A protein surface that mixes hydrocarbon with polar groups poses a double problem: a binder must cover the greasy patches closely without stranding a charge or a hydrogen-bonding group. The target here was a RelE/ParE family toxin from a Dyadobacter type II toxin-antitoxin system, and the binder was a nanobody.

Target sequence: MALYNILLLKTAEIELNESYEWYEKQKVGLGNNFIGAISSCLSSIAGNPYKYSKRYGYELRFAPVLVFPFIIAYRAIKDDRVIHIVSIFHTSRNPKKFFS

Starting nanobody: EVQLQASGGGLVQPGGSLRLSCAASGIFLLLESTSWYRQAPGKQREVVATINHRGSTKYQDSVEGRFTISRDMAKNTVYLQMNSLKPEDTAVYFCNAEDRINPDVEYWGQGTQVTVSS

Predicted starting complex, target first:
């Protein structure tokens, strides 16, 4: 049984907090729904880190977030059983790069 | 990594009030719950109040109605407002947080002393 721990790198941490605040400004409670979707995606990654293929030669994998238009970019560090969350970003910023 | 910093303890007379703060560094939004515990001399550490990620709260019977746990998401801080303090509330108070993503991982802050005496 592989138990991977999730660690958000600083960029991802900042992006998560900014996105939470943006959604909460749109409607009270929407930020919490967003965090719920992020948490579910992170748990899914932790349970199956290799589900998504590596892309762009940088050892990065990309998991789409359900309901919300976000993608989580991450690396699985096998020797330490750790997943580094590199970025949590809105698909509208560069949707073509990930769908072409 | 999450680090917790508890503060706000002190000496207060019976019937007085104190507000404890637990500031979290790291990923506050990804915590399942945050709790206040207390430990009086010679006694086991006990949970006093808990707030979960949805904002739902739970209190020990002896403090319900007198203590209020709350959080400020912008400051990554959980508070314990303690009103109508009694000598039996004298203890070291600790904050604790449970990780939402990494099961069985929890974090503890250093304690802050609360003393209620006339």
């Amino acid at each position: 049984m592989a138990l991977y721990n999730i660690l958000l790198l600083k960029t991802a941490e900042i992006e998560l907090n900014e996105s939470y605040e943006w959604y909460e400004k749109q409607k009270v409670g929407l930020g919490n729904n967003f965090i719920g979707a992020i948490s579910s995606c992170l748990s899914s990654i932790a349970g199956n880190p290799y589900k998504y293929s590596k892309r762009y030669g940088y050892e990065l994998r990309f998991a789409p977030v359900l309901v919300f238009p976000f993608i989580i970019a991450y690396r699985a560090i096998k020797d330490d059983r750790v997943i580094h969350i590199v970025s949590i970003f809105h698909t509208s910023r560069n949707p073509k790069k990930f769908f072409s | 990594e999450v680090q917790l910093q508890a503060s706000g303890g002190g000496l207060v007379q019976p019937g007085g009030s104190l507000r404890l703060s637990c500031a979290a560094s790291g990923i506050f939004l990804l915590l399942e719950s945050t709790s206040w515990y207390r430990q009086a001399p010679g006694k086991q550490r006990e949970v006093v109040a808990t707030i979960n990620h949805r904002g739902s709260t739970k209190y020990q019977d002896s403090v319900e109605g007198r203590f209020t746990i709350s959080r400020d998401m912008a400051k990554n801080t959980v508070y314990l407002q303690m009103n109508s303090l009694k000598p039996e509330d004298t203890a070291v108070y600790f904050c604790n947080a449970e990780d939402r993503i990494n099961p069985d991982v929890e974090y503890w802050g250093q304690g802050t002393q609360v003393t209620v005496s006339s």

Residues are numbered sequentially along each chain, not by an antibody convention. The site combined a target strand (Asn5 to Leu8) with helical surface bearing Glu13, Leu16, Asn17, Tyr20, Ile35, Ser39 and Leu42. The nanobody met it mainly with its CDR1 and CDR3 loops. Each design was built on the template, meaning the best sequence so far, and compared with it. All structures and binding outcomes were computed, not measured.

## Design 1: p.Gly26Pro

Binder Gly26, in CDR1, grazed target Glu13. Put simply, p.Gly26Pro was predicted to make the binder hold less tightly. No reliable pose emerged. Proline restricts the backbone and lacks an amide hydrogen, either of which may have disturbed the loop.

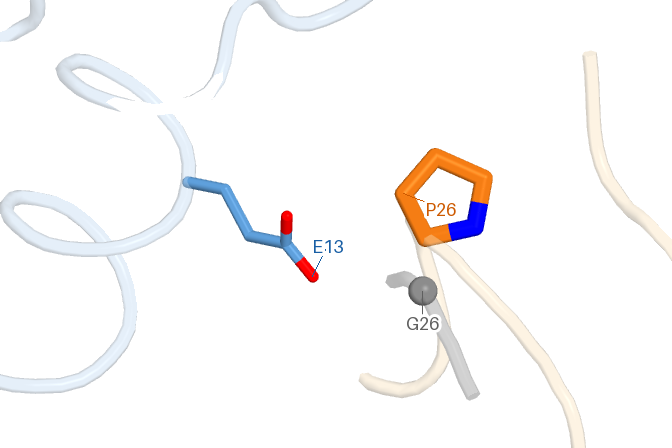
The p.Gly26Pro site is shown beside target Glu13, with the old residue gray, the new one orange and the target blue. Throughout, dashed lines are the polar contacts of just the one model drawn; the discussion ignores those that don't recur across predictions.

## Design 2: p.Leu29Asn

Binder Leu29, in CDR1, rested on target Asn17, Tyr20 and Ile35. Introducing p.Leu29Asn lowered the predicted affinity, and the complex became uncertain. A short, polar amide probably could not replace the hydrocarbon lying against the tyrosine and isoleucine.

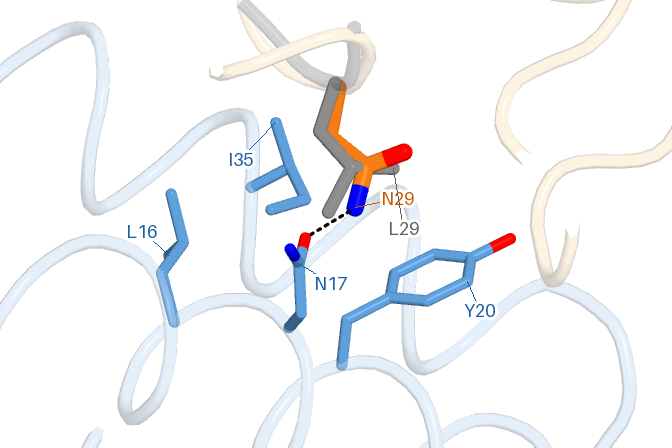
The p.Leu29Asn mutation is shown with target Asn17, Tyr20 and Ile35.

## Design 3: p.Asn102Lys

Binder Asn102, in CDR3, lay against target Asn5 and hydrogen-bonded to the backbone of Ile6. With the template as the baseline, p.Asn102Lys sharply lowered predicted affinity, leaving no dependable pose. Asparagine can both donate and accept hydrogen bonds at short reach, which plausibly suited the strand better than a long, charged chain.

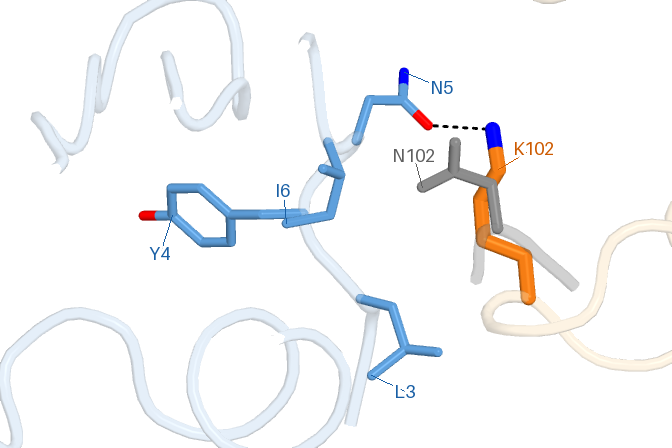
The p.Asn102Lys mutation is shown with target residues Leu3 to Ile6.

## Design 4: p.Arg100Tyr

Binder Arg100, in CDR3, only brushed target Ile35, Gly36 and Ser39. The call for p.Arg100Tyr was that predicted binding fell steeply, with no trustworthy placement. Such light contacts did not explain so large a loss; arginine may have supported the loop's shape.

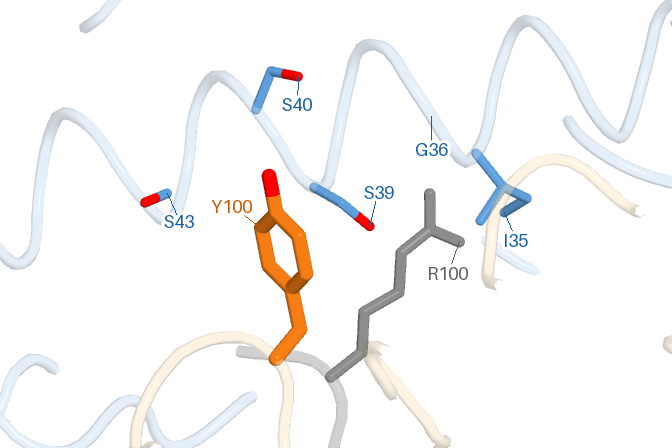
The p.Arg100Tyr mutation is shown with target Ile35, Gly36 and Ser39.

## Design 5: p.Leu29Arg, p.Leu30Val and p.Ile101Leu

Binder Leu29 touched target Asn17, Tyr20 and Ile35, while its neighbor Leu30 met Leu8 and Leu16. In CDR3, binder Ile101 sat against target Ile6, Ser39 and Leu42. When modeled together, p.Leu29Arg, p.Leu30Val and p.Ile101Leu appeared to impair binding severely. The pose was unresolved, and with so much hydrophobic packing altered at once, no single mutation could be blamed.

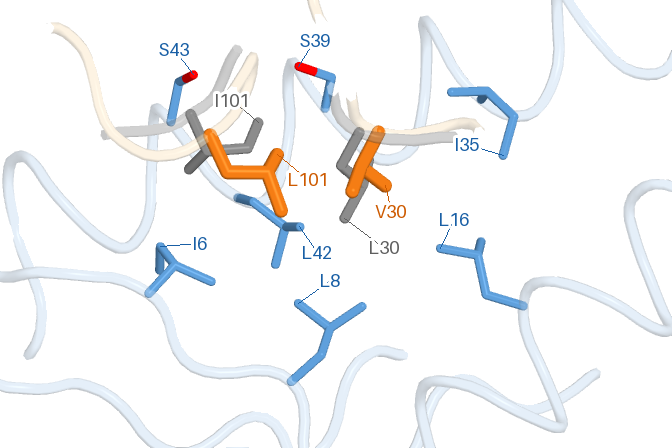
The p.Ile101Leu and p.Leu30Val mutations are shown with target Ile6, Leu8, Leu16 and Leu42.

## Design 6: p.Leu30Val, p.Ile101Tyr and p.Asn102Arg

Binder Leu30 and Ile101 covered the target's aliphatic patch, and Asn102 bonded to its strand. The thing to know about combining p.Leu30Val, p.Ile101Tyr and p.Asn102Arg is that it weakened the predicted interaction. No convincing pose remained. Valine's shorter reach, tyrosine's bulk or the loss of the amide could each have contributed.

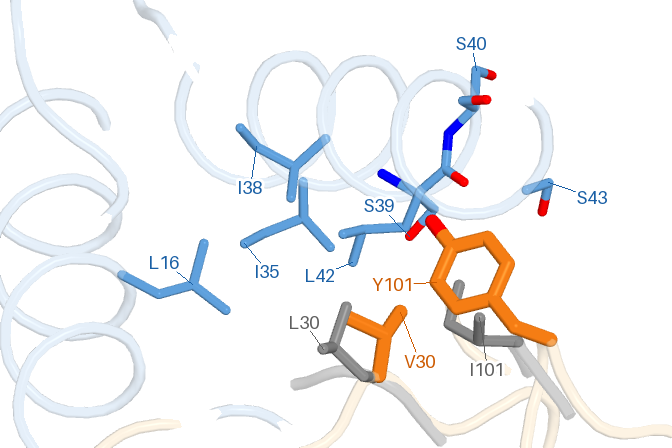
The p.Ile101Tyr and p.Leu30Val mutations, laid onto the earlier design's pose, are shown with target Leu16, Ile35, Ser39 and Leu42.

## Design 7: p.Pro103Lys

Binder Pro103, in CDR3, had no lasting contact with the target. Put simply, p.Pro103Lys was predicted to make the binder hold more tightly, and this design became the template. Lysine made no lasting contact either, so the effect was presumably indirect. Removing proline's constraint may have helped the adjacent residues settle.

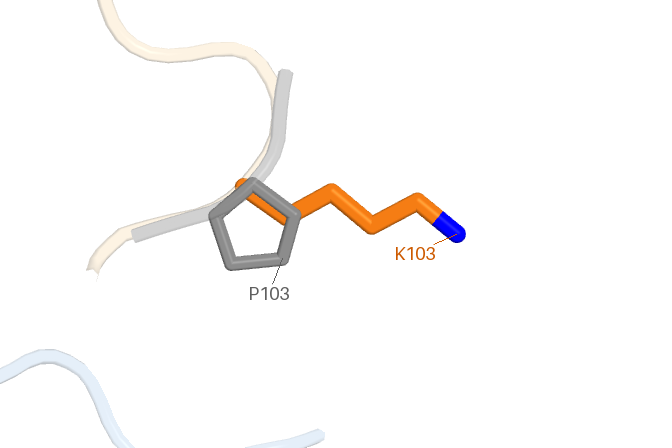
The p.Pro103Lys mutation is shown, with no target residue near enough to draw.

## Design 8: p.Leu29Lys and p.Thr34Val

Binder Leu29 still rested on target Asn17, Tyr20 and Ile35, whereas Thr34, also in CDR1, had no persistent target contact. Introducing p.Leu29Lys and p.Thr34Val raised the predicted affinity, and both were carried forward.

Lys29 kept the packing on Tyr20 and Ile35 and hydrogen-bonded to Asn17. Lysine offers a hydrocarbon stem with a polar tip, so it may have served both parts of this surface where asparagine was too short. Val34 stayed out of contact, but its share of the gain could not be separated.

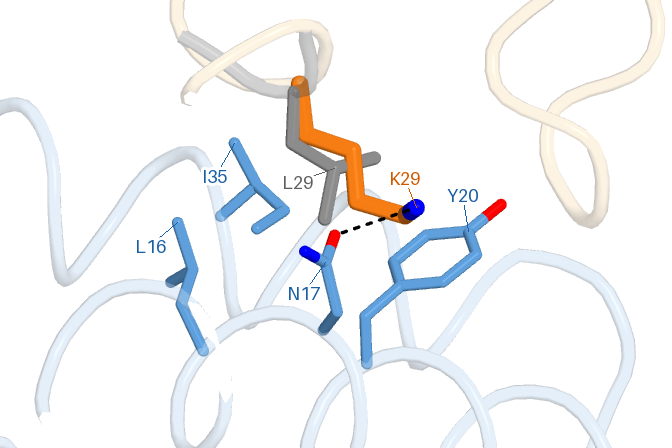
The p.Leu29Lys mutation is shown with target Asn17, Tyr20 and Ile35.

## Design 9: p.Gly26Asp

In the new template, the backbone of binder Gly26 hydrogen-bonded to target Glu13. Against that baseline, p.Gly26Asp lowered predicted affinity. Aspartate touched Glu13, but the hydrogen bond was gone and the negative charges lay close together, a likely source of repulsion.

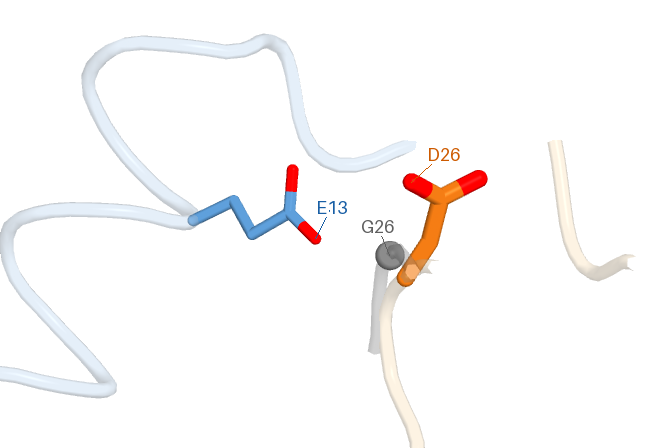
The p.Gly26Asp mutation is shown with target Glu13.

## Design 10: p.Ile27Leu, p.Arg100Asn and p.Asn102His

Binder Ile27, in CDR1, leaned on target Leu8, and Arg100 skimmed Ile35 and Ser39. Binder Asn102 met target Asn5 and Ile6, bonding to the latter's backbone. The call for p.Ile27Leu with p.Arg100Asn and p.Asn102His was that predicted binding dropped greatly. No pose was credible. The earlier single mutations made positions 100 and 102 suspects, though neither was isolated here.

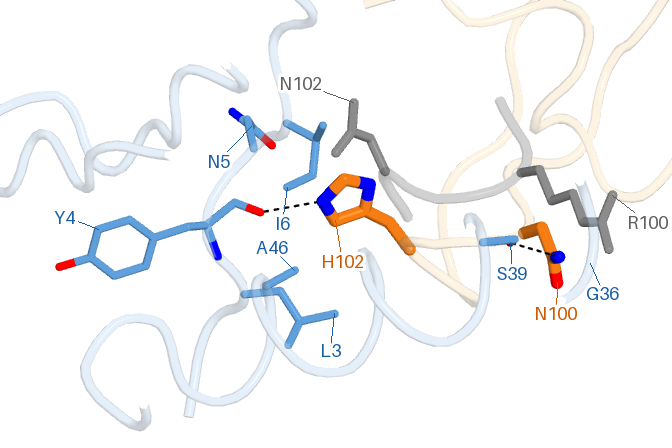
The p.Asn102His and p.Arg100Asn mutations are shown with target Asn5, Ile6, Gly36 and Ser39.

## Design 11: p.Gly26Asp and p.Ile101Val

Binder Gly26 bonded through its backbone to target Glu13, and Ile101 nestled against Ile6, Ser39 and Leu42. Modeled as a pair, p.Gly26Asp and p.Ile101Val appeared to impair binding. Valine retained all of isoleucine's partners, while Asp26 again brought like charge near Glu13. Since aspartate alone had been unfavorable, it was the likelier cause.

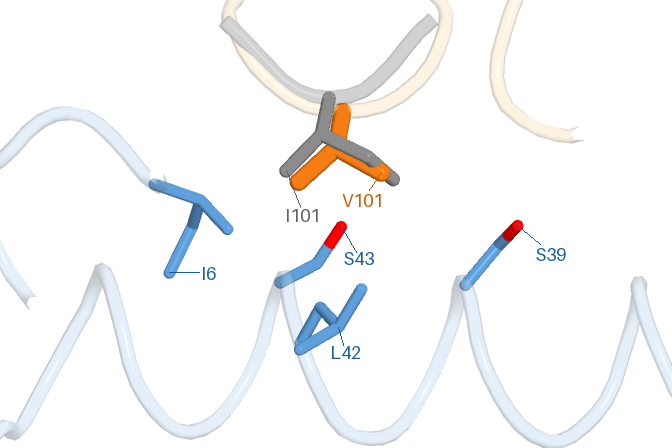
The p.Ile101Val mutation is shown with target Ile6, Ser39 and Leu42.

## Design 12: p.Arg100Asn and p.Asn102Leu

Binder Arg100 lightly met target Ile35 and Ser39, and Asn102 held the strand at Asn5 and Ile6. The thing to know about p.Arg100Asn with p.Asn102Leu is that the pair greatly weakened the predicted interaction, leaving the pose in doubt. Leucine resembles asparagine in size, but its side chain cannot hydrogen-bond. Losing the arginine may also have mattered.

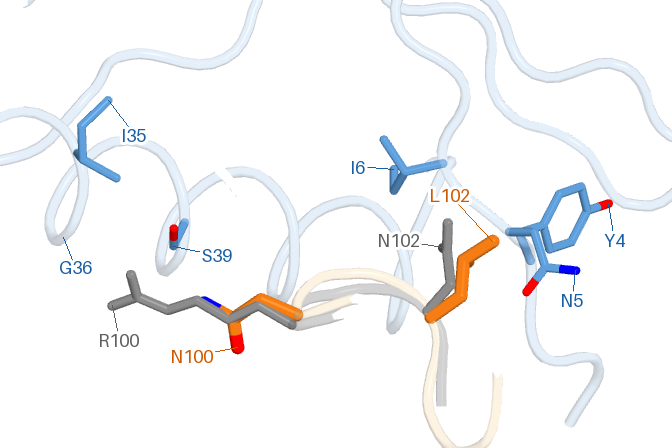
The p.Asn102Leu and p.Arg100Asn mutations, laid onto the earlier design's pose, are shown with target Asn5, Ile6, Ile35 and Ser39.

## Design 13: p.Ile27Gln and p.Leu30Ile

Binder Ile27 touched target Leu8, and Leu30 fitted among Leu8, Leu16 and Leu42. Put simply, p.Ile27Gln with p.Leu30Ile was predicted to make the binder hold far less tightly. The binder could not be placed reliably. Isoleucine branches nearer the backbone than leucine and may have fitted poorly, although glutamine's part remained unknown.

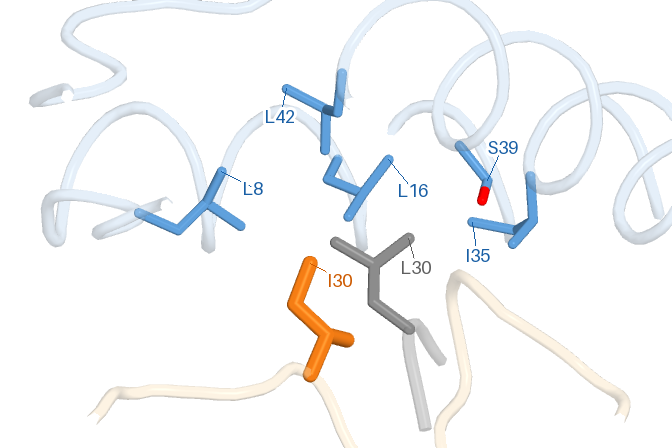
The p.Leu30Ile mutation is shown with target Leu8, Leu16 and Leu42.

## Design 14: p.Gly26Asp, p.Ile27Arg and p.Ile101Val

Binder Gly26 bonded to target Glu13, Ile27 lay on Leu8, and Ile101 met Ile6, Ser39 and Leu42. Introducing p.Gly26Asp, p.Ile27Arg and p.Ile101Val raised the predicted affinity, and all three entered the template.

Arg27 hydrogen-bonded to the backbone of target Ile6 and, through its own backbone, to Glu13. Asp26 packed against Glu13 without the earlier close approach of charges, and Val101 kept its partners. Only Arg27 distinguished this design from Design 11, so it accounted for the reversal in this background. It probably anchored CDR1 to the strand, and its positive charge may have offset the nearby acids.

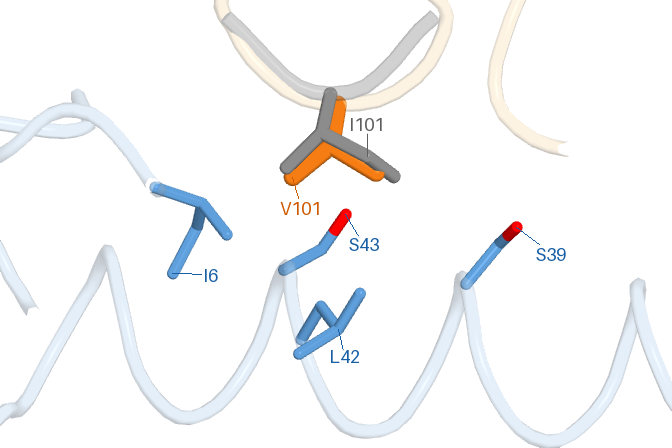
The p.Ile101Val mutation is shown with target Ile6, Ser39, Leu42 and Ser43.

## Design 15: p.Arg100Gly

Binder Arg100 now rested on target Ser39. With the template as the baseline, p.Arg100Gly markedly lowered predicted affinity, and no secure pose was found. Glycine and tyrosine had now both been unfavorable here, suggesting that arginine's reach, charge or support of the loop mattered more than its sparse contacts revealed.

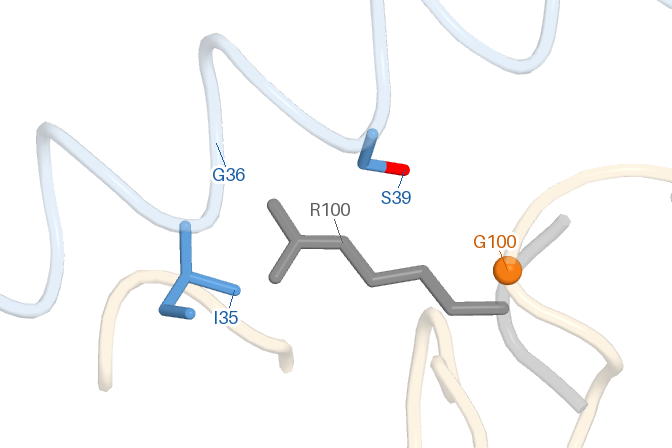
The p.Arg100Gly mutation is shown with target Ile35, Gly36 and Ser39.

## Design 16: p.Val101Leu

Binder Val101 sat against target Ile6, Ser39 and Leu42. The call for p.Val101Leu was that predicted binding fell sharply. Leucine kept Ser39 and Leu42 but traded Ile6 for Leu8.

The changes spread to CDR1, where binder Arg27 lost its hydrogen bonds and Asp26 exchanged packing on target Glu13 for a close approach of like charges. New contacts from binder Leu30 to target Ile35, and from binder His53 to target Asn32, did not compensate. Leucine's different branching probably shifted the whole binder.

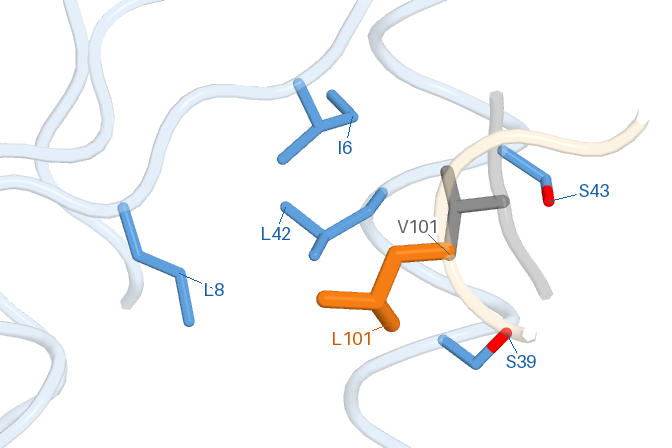
The p.Val101Leu mutation is shown with target Ile6, Leu8, Ser39 and Leu42.

## The resulting design

Design 14 was the best overall, with a confidently modeled interface and far better predicted binding than the start. It carried p.Gly26Asp, p.Ile27Arg, p.Leu29Lys, p.Thr34Val, p.Ile101Val and p.Pro103Lys.

Final nanobody: EVQLQASGGGLVQPGGSLRLSCAASDRFKLLESVSWYRQAPGKQREVVATINHRGSTKYQDSVEGRFTISRDMAKNTVYLQMNSLKPEDTAVYFCNAEDRVNKDVEYWGQGTQVTVSS

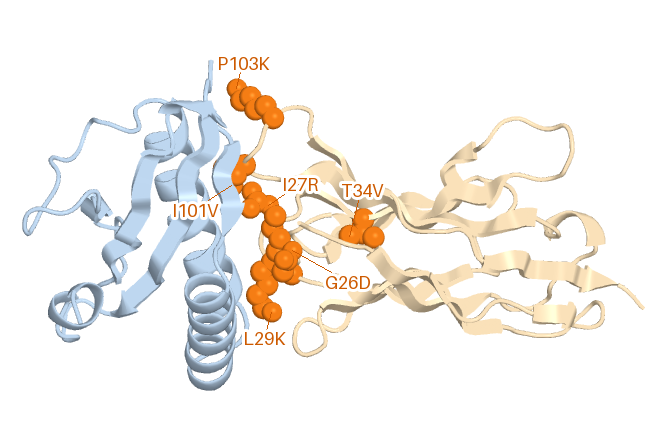
The final complex is shown with the target pale blue, the binder pale orange and the side chains that differ from the start as orange spheres.

The predictions favored a closely fitted hydrophobic center. Binder Leu30 covered target Leu8, Leu16 and Leu42, while a beta-branched valine or isoleucine at binder position 101 met Ile6, Ser39 and Leu42. Around this center they favored hydrogen bonds, from binder Arg27 and Asn102 to the backbone of target Ile6, and from Lys29 to target Asn17. That lysine also packed on target Tyr20, as did the untested framework residue Met73. Arginine was preferred at binder position 100, and lysine over proline at 103.

The predictions disfavored replacing binder Arg100 or Asn102, and placing leucine at 101, asparagine at 29 or proline at 26. Aspartate at 26, beside target Glu13, was tolerated only alongside Arg27. Every design that replaced Leu30 also fared worse, though always in company with other mutations.